Target, a hydrolase: MNNNNDDGPARRTAPTESVVPVPLSGPAGSVVRLPFAEQGPRTGLPVVLLHAVGDSWRSFEPLMAHLPDTLRVLAPSQRGHGGASCPPQGYRPAHFAADLAAFLDRTGVERAVLVGASSAGFTLRRFAAAEPGRVAGLVFLGSPAQLADKPGVAAIREWVDGLTDPLDPVAMRELVDSMVSRPLPEDFAELMTREAVRTPARVWRETFHGLLDEPPPARLGELTAPVLVIWGERDQILPRSDQDRLTAAFPRSTLLVHEGAGHVVQWDDPVRTAADLTVFTAACARRP

Starting binder, a 63-residue miniprotein: MSVYELLKKKLKDPEAIEALDAFRAAGIQGATIPAFNALGILMRTGDPKEVVEYLREAKREKQ

Predicted complex (target, then binder):
Amino acid sequence: MNNNNDDGPARRTAPTESVVPVPLSGPAGSVVRLPFAEQGPRTGLPVVLLHAVGDSWRSFEPLMAHLPDTLRVLAPSQRGHGGASCPPQGYRPAHFAADLAAFLDRTGVERAVLVGASSAGFTLRRFAAAEPGRVAGLVFLGSPAQLADKPGVAAIREWVDGLTDPLDPVAMRELVDSMVSRPLPEDFAELMTREAVRTPARVWRETFHGLLDEPPPARLGELTAPVLVIWGERDQILPRSDQDRLTAAFPRSTLLVHEGAGHVVQWDDPVRTAADLTVFTAACARRP
Amino acid sequence: MSVYELLKKKLKDPEAIEALDAFRAAGIQGATIPAFNALGILMRTGDPKEVVEYLREAKREKQ
């Protein structure tokens, strides 16, 4: 019935795309317009997919094609990314978490399983600390525990600080290709390269600087919702010890290791990642 | 500047740079894993010497 365990065909119905305005905090009273993809029944368990810096909701297209059609899946493109509004400031995890809260309000989602790829894990942690009653589950996909403690972070900061618009598509394609341990389908690699190029250099810099300011994960003992950490064993950016620190922060946490995957596990093995989420979301269906 | 050009700037070793250039030219289908690993090693260790060692070994293994 469910074909998550083989290389069966991709999901047959494409997600629908909409746009939702969320409040921009500050004196102007303006809004941030967030494009988002959505699939599945409105009555299904809500699952929200948050992309990493430089991406858009489109980074989840392979994963979404393999998720069960019983889940209500929502994937927003976040501020400054993927055609979303691009405010002049406010690219810290707390700002992205406030956008997430407003997004849930505007889409009628009281509680959700929240999935964060890489840098979006900082957004998840900020949100869960502020709004634990809205969390049905957390999933971290190749997410750092902290960036500032990495010995080589100065090199990545130098690279980010040197970005100028228009961004170089060749350089961005090299970045996309470096995220995985196996070749991506060419059309998907080109798509994600275009998404990286369309992210303004300022947004890359300000988002990365905000991530550098984030402390290591504090213990969040009051969060009783299940937590899943998925790590690619071939991830050359993040060590196993970051995954151990994330799992230690939550009382109901599990670490799954994808032996053949690199940094972006949902790109390297979307079928397996979807299968893991399917099992996990069954555990998240109710809170006592 | 690409992450590749940044990495070359940090390496300083002509043999390692030549290996990295060859791996980049082969693309993801042919040699992406060594170039990807080199970036990751720099991130984890902050030490270009470890990256040079890796690239030299990866080049020998392809021969």

The site spans target residues K150 to W159, A171 to V180 and D235 to P239. From the binder's first helix, V3 and L6 lie against target W159, while K9 and K10 form salt bridges with target E158. From its third helix, F36 meets target S178, N37 and R44 meet Q236, and M43 sits by G152. All structures and binding effects described here are predicted by computer, not measured in a laboratory.

Mutations are always in the binder, and each mutant is compared with the baseline, the best design so far.

## Mutant 1: K10Y/M43H

Besides its salt bridge, K10 touches target A155. M43 lies among target K150, G152, V153, I156 and I237, with a backbone hydrogen bond to G152. Applied to the baseline, K10Y/M43H is predicted to be binding-neutral. The binder adopts a different pose, in which both new side chains hydrogen-bond to target E158, perhaps offsetting the lost contacts. The baseline is unchanged.

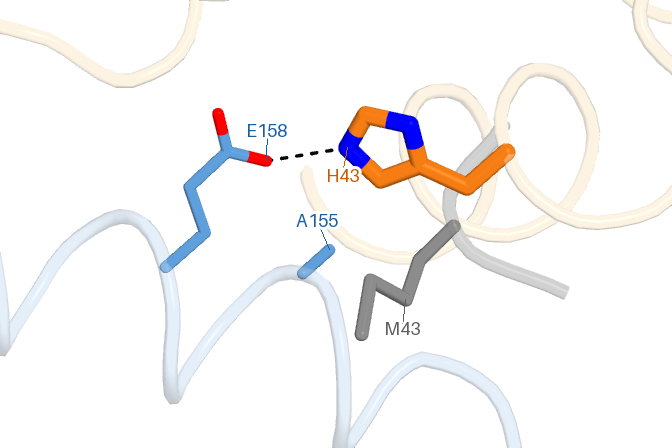
M43H near target A155 and E158, with the old binder overlaid on the new pose; the old side chain is gray, the new one orange and the target residues blue. Dashes in these pictures mark polar contacts in a single prediction; the description keeps to bonds found in a majority of the models.

## Mutant 2: L39Q/G40L

L39 has no regular contact with the target, and G40 only grazes target Q236 and I237. Relative to the baseline, L39Q/G40L makes the predicted interaction much weaker. No reliable pose emerges, so contacts cannot explain the loss, though a polar glutamine may be ill suited to the nonpolar surface nearby. Both mutations are dropped.

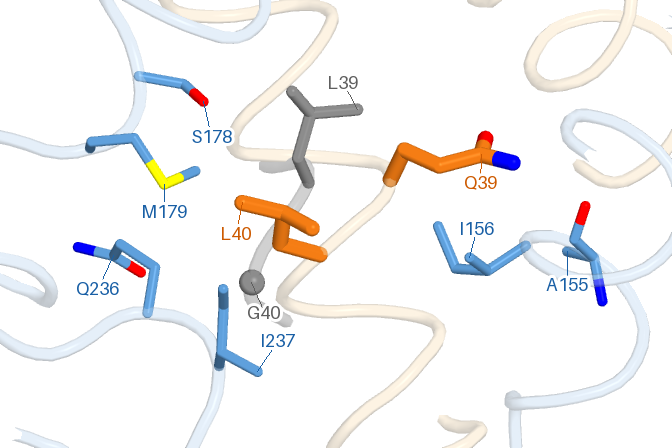
L39Q/G40L with target A155, I156, S178, M179, Q236 and I237.

## Mutant 3: R24Y/M43H

R24, in the second helix, brushes target E174, and M43 occupies its place by target G152. R24Y/M43H leaves the binder's predicted hold on the target about as it was. Y24 makes no lasting contact. The pose again differs, with H43 touching target A154 and A155 and hydrogen-bonding to E158. Histidine seems to exchange one set of contacts for another without net gain, and the starting design remains the baseline.

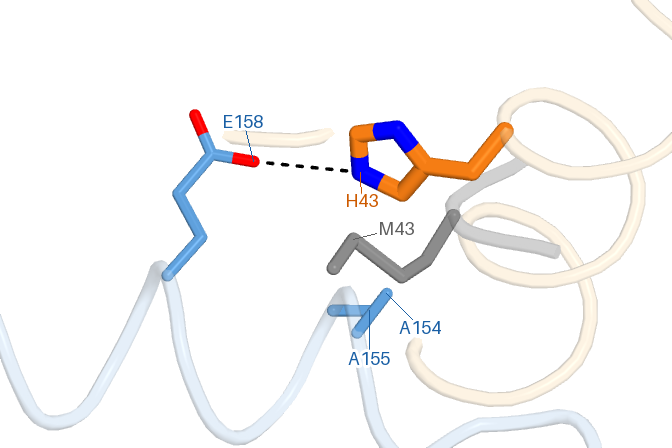
M43H with target A154, A155 and E158, the old binder overlaid on the new pose.

## Mutant 4: L39I/G40F

Here L39, which lacks a steady partner, and G40, at the edge of target Q236 and I237, become isoleucine and phenylalanine. The pair is predicted to favor binding. I39 rests against target A155 and I156, and F40 reaches I156, L175, M179 and I237, although binder M43 loses touch with target K150. The likely gain is burial of a hydrophobic patch that glycine, having no side chain, cannot cover. This mutant becomes the baseline.

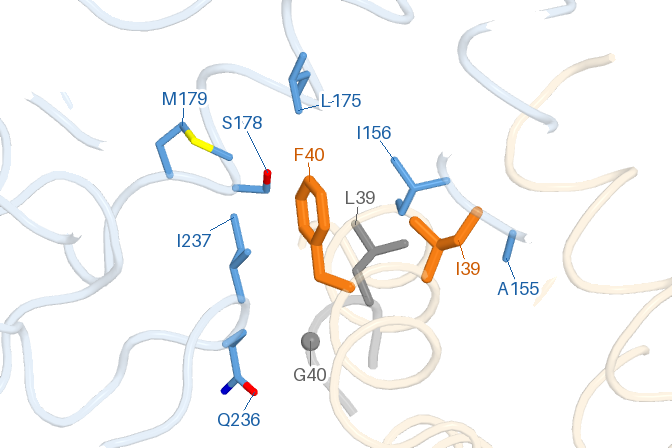
L39I/G40F with target A155, I156, L175, M179 and I237.

## Mutant 5: T32V/F40G

T32 has no steady target partner, while F40 covers the patch around target L175 and M179. T32V/F40G makes the modelled interaction much weaker than the baseline's. V32 finds no partner either, and G40 merely skims target Q236 and I237. The pose shifts, bringing the binder's N-terminus onto the target but pulling binder F36 off target W159 and E174. Uncovering the patch is the probable cause, though T32V may contribute. Neither mutation is kept.

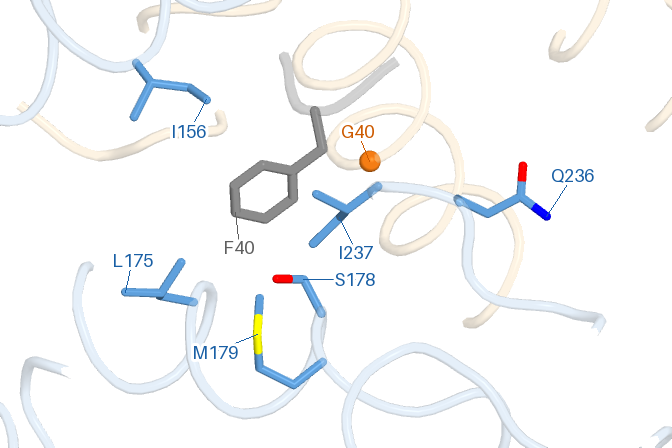
F40G with target I156, L175, M179, Q236 and I237.

## Mutant 6: I33K/F40M

I33 lies against target D177 and S178, and F40 against the hydrophobic patch. I33K/F40M leaves the predicted hold far looser than the baseline's, and the mutant cannot be placed with confidence. Flexible methionine may fill the patch less well than a rigid ring, but the lysine could equally be responsible. The baseline stands.

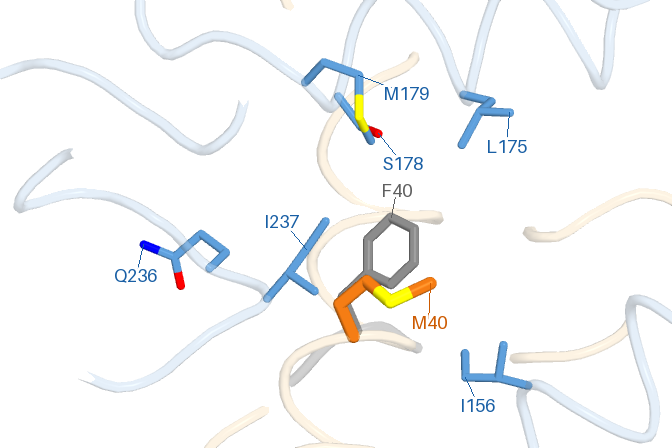
F40M with target I156, L175, M179 and I237.

## Mutant 7: A35F/L42Y

A35 makes no regular target contact, and L42 just reaches target G152 and A155. Applied to the baseline, A35F/L42Y favors binding in the model. Y42 now lies against G152 and A155, whose small size leaves room for a flat ring. That contact plausibly explains the gain, although F35, which has no steady target partner, could help indirectly. Both mutations are carried forward.

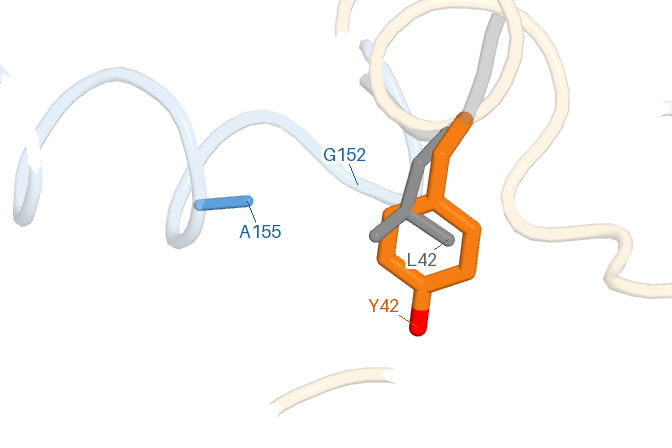
L42Y with target G152 and A155.

## Mutant 8: F36L/R44E

F36 contacts target W159, E174 and L175. R44 lies along target Q236 to P239 and hydrogen-bonds to the backbone of Q236. Relative to the baseline, F36L/R44E makes the computed interaction much weaker. In a shifted pose, L36 touches only target I156, which binder I39 and F40 no longer reach, and E44 has no steady partner. Glutamate cannot replace arginine as a donor to a backbone carbonyl, and leucine covers less surface than phenylalanine, so both may cost something. The mutant is discarded.

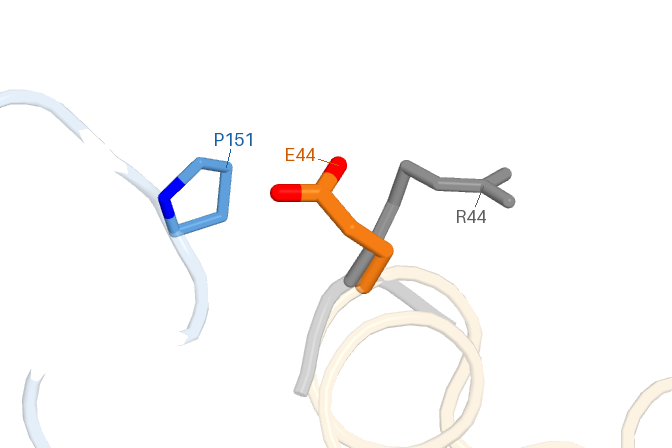
R44E with target P151, the old binder overlaid on the new pose.

## Mutant 9: K10M/F36L

K10 pairs with target E158 and touches A155, while F36 spans target W159, E174 and L175. K10M/F36L leaves the predicted hold much looser. M10 touches G152 and A155 but loses E158, and L36 retains only W159. Binder M43 also loses its backbone hydrogen bond to target G152. The loss of a polar partner for E158 and the smaller side chain at 36 are both plausible causes. The baseline is retained.

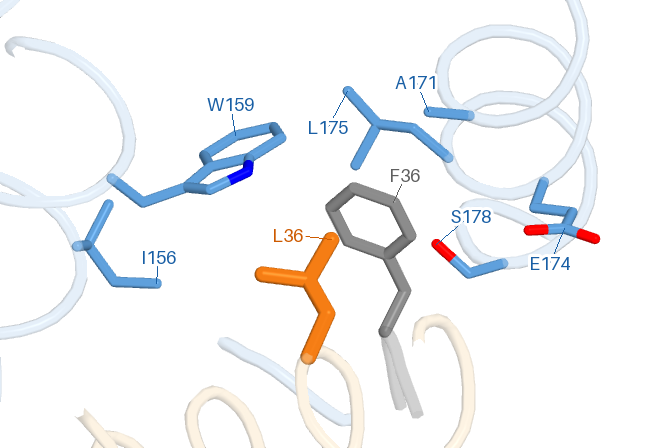
F36L with target I156, W159, E174 and L175.

## Mutant 10: N37F/M43Y

N37 lightly touches target S178 and Q236. M43 nestles against target G152, V153 and I156, with its backbone bonded to G152. Applied to the baseline, N37F/M43Y is predicted to disfavor binding strongly. No dependable pose is found. Either bulky ring might crowd the interface, but no contacts are available to confirm this. Both mutations are dropped.

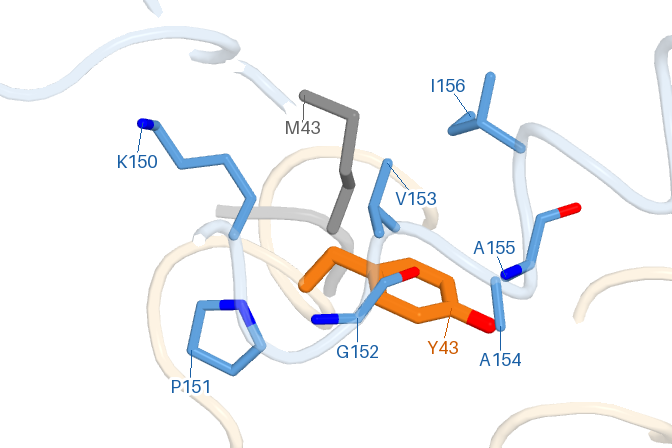
M43Y with target G152, V153 and I156, the mutant overlaid on the baseline pose.

## Mutant 11: M1K/K9R

M1 grazes target E158 and W159, and K9 forms a salt bridge with E158. M1K/K9R makes the predicted interaction neither clearly stronger nor weaker. K1 stays marginal, brushing W159, and R9 preserves the salt bridge, suggesting that either positive side chain can serve at position 9. The baseline does not change.

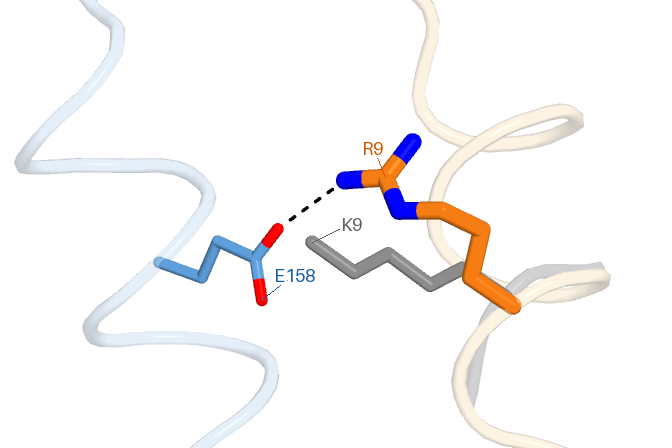
K9R with target E158.

## Mutant 12: K10M/R44H

K10 supplies a salt bridge to target E158, and R44 a hydrogen bond to the backbone of target Q236. Versus the baseline, K10M/R44H leaves the computed hold far looser, with no trustworthy pose. Methionine cannot pair with the carboxylate, and histidine may be too short to follow arginine's path along the loop. Their effects cannot be separated, and neither is kept.

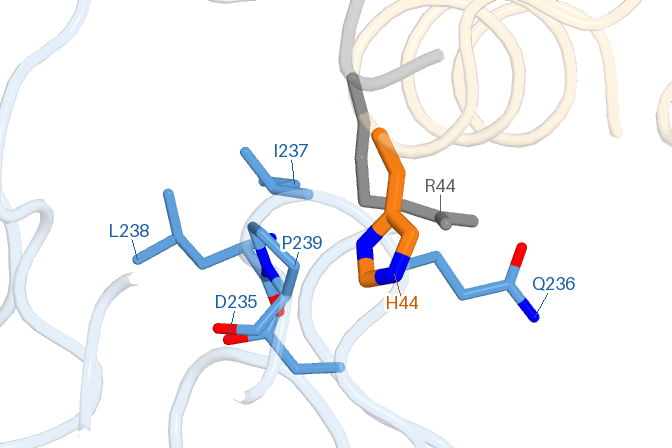
R44H with target D235 to P239.

## Mutant 13: I33K/F36Y

In this baseline I33 touches target E174, as does F36, which also meets W159 and L175. I33K/F36Y strongly disfavors predicted binding, and the pose is again uncertain. The tyrosine hydroxyl may be hard to accommodate, but I33K also appears in mutant 6, so the lysine is just as suspect. The baseline stays.

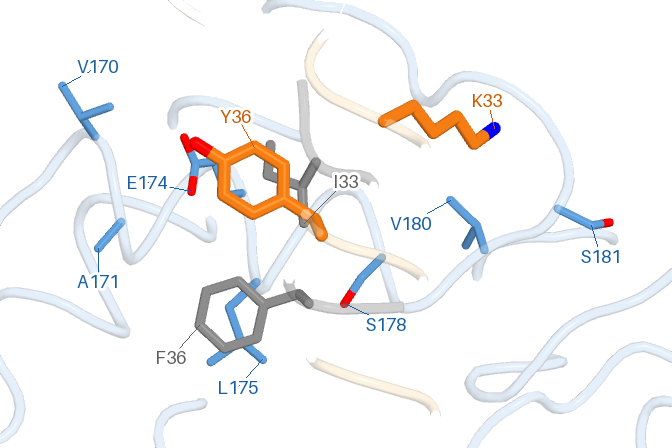
I33K/F36Y with target A171, E174, L175, S178 and V180, the mutant overlaid on the baseline pose.

## Mutant 14: L6I/I33R

L6 rests on target E158 and W159, and I33 on target E174. Relative to the baseline, L6I/I33R makes the predicted interaction stronger. I6 keeps leucine's partners and adds A155. R33 lies against target D177 and S178 and hydrogen-bonds to the backbones of D177 and V180. Since both I33K mutants fare poorly, any benefit at 33 probably reflects arginine's reach and multiple hydrogen-bond donors more than its charge. The pair enters the baseline.

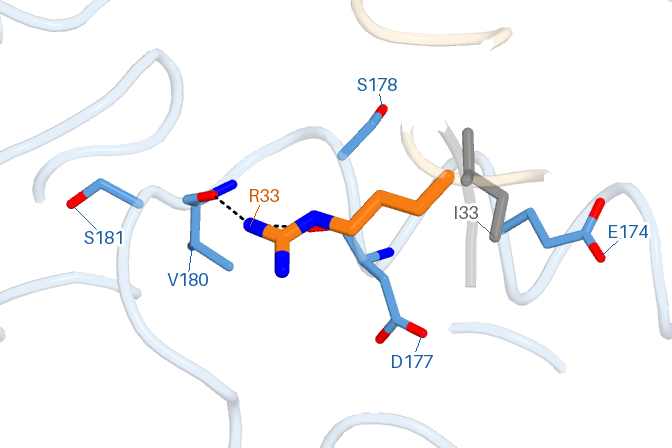
I33R with target E174, D177, S178 and V180.

## Mutant 15: K10Y/P34D

K10 touches target A155 and pairs with E158, whereas P34 has no steady target contact. K10Y/P34D leaves the modelled hold tighter than the baseline's. Y10 covers A154, A155 and E158 and hydrogen-bonds to E158, which methionine cannot do. Binder K9 also settles more closely against E158, while binder R33 leaves target S178. D34 has no regular partner, so any effect is probably indirect. K10Y is also present in the neutral mutant 1, so its benefit may depend on the other mutations. Both changes are kept.

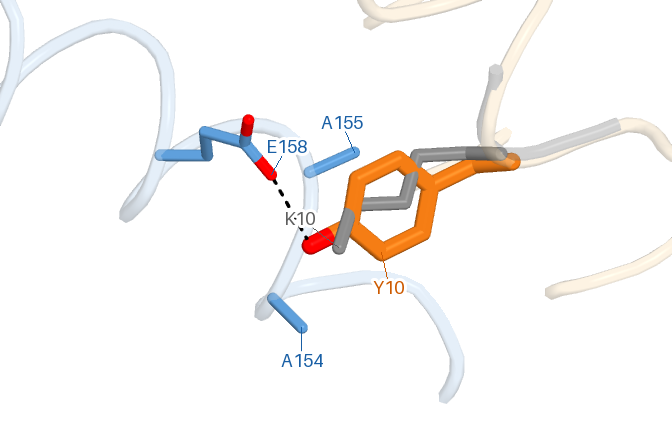
K10Y with target A154, A155 and E158.

## The final design

The best design overall carries L6I/K10Y/I33R/P34D/A35F/L39I/G40F/L42Y: MSVYEILKKYLKDPEAIEALDAFRAAGIQGATRDFFNAIFIYMRTGDPKEVVEYLREAKREKQ

It has a confidently modelled interface and is predicted to bind far better than the starting design.

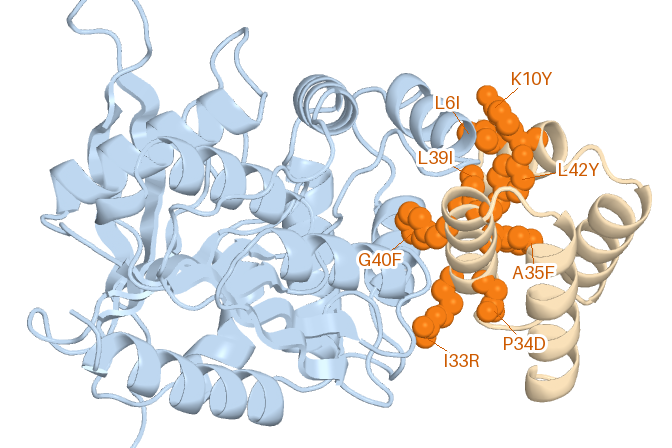
The final complex, with the target in pale blue, the binder in pale orange and side chains that differ from the start as orange spheres.

## What the target wants

The predictions favor a hydrophobic center on the binder's third helix. Phenylalanine at 40 covers target I156, L175, M179 and I237, and phenylalanine at 36 meets W159, E174 and L175. Beside them, I39, Y42 and M43 lie along target G152 to I156. From the first helix, V3 and I6 add nonpolar contact with target W159.

Around this center, the predictions favor hydrogen-bond donors. Arginines at 33 and 44 reach the target backbone at D177 and V180 and at Q236, respectively. Target E158 is served by lysine or arginine at 9 and by a donor at 10, preferably tyrosine in the final context.

Because mutations come in pairs, the warnings are provisional. The predictions argue against replacing F36, F40 or R44 with the alternatives tried, against methionine at 10 or lysine at 33, and against the combinations L39Q/G40L and N37F/M43Y.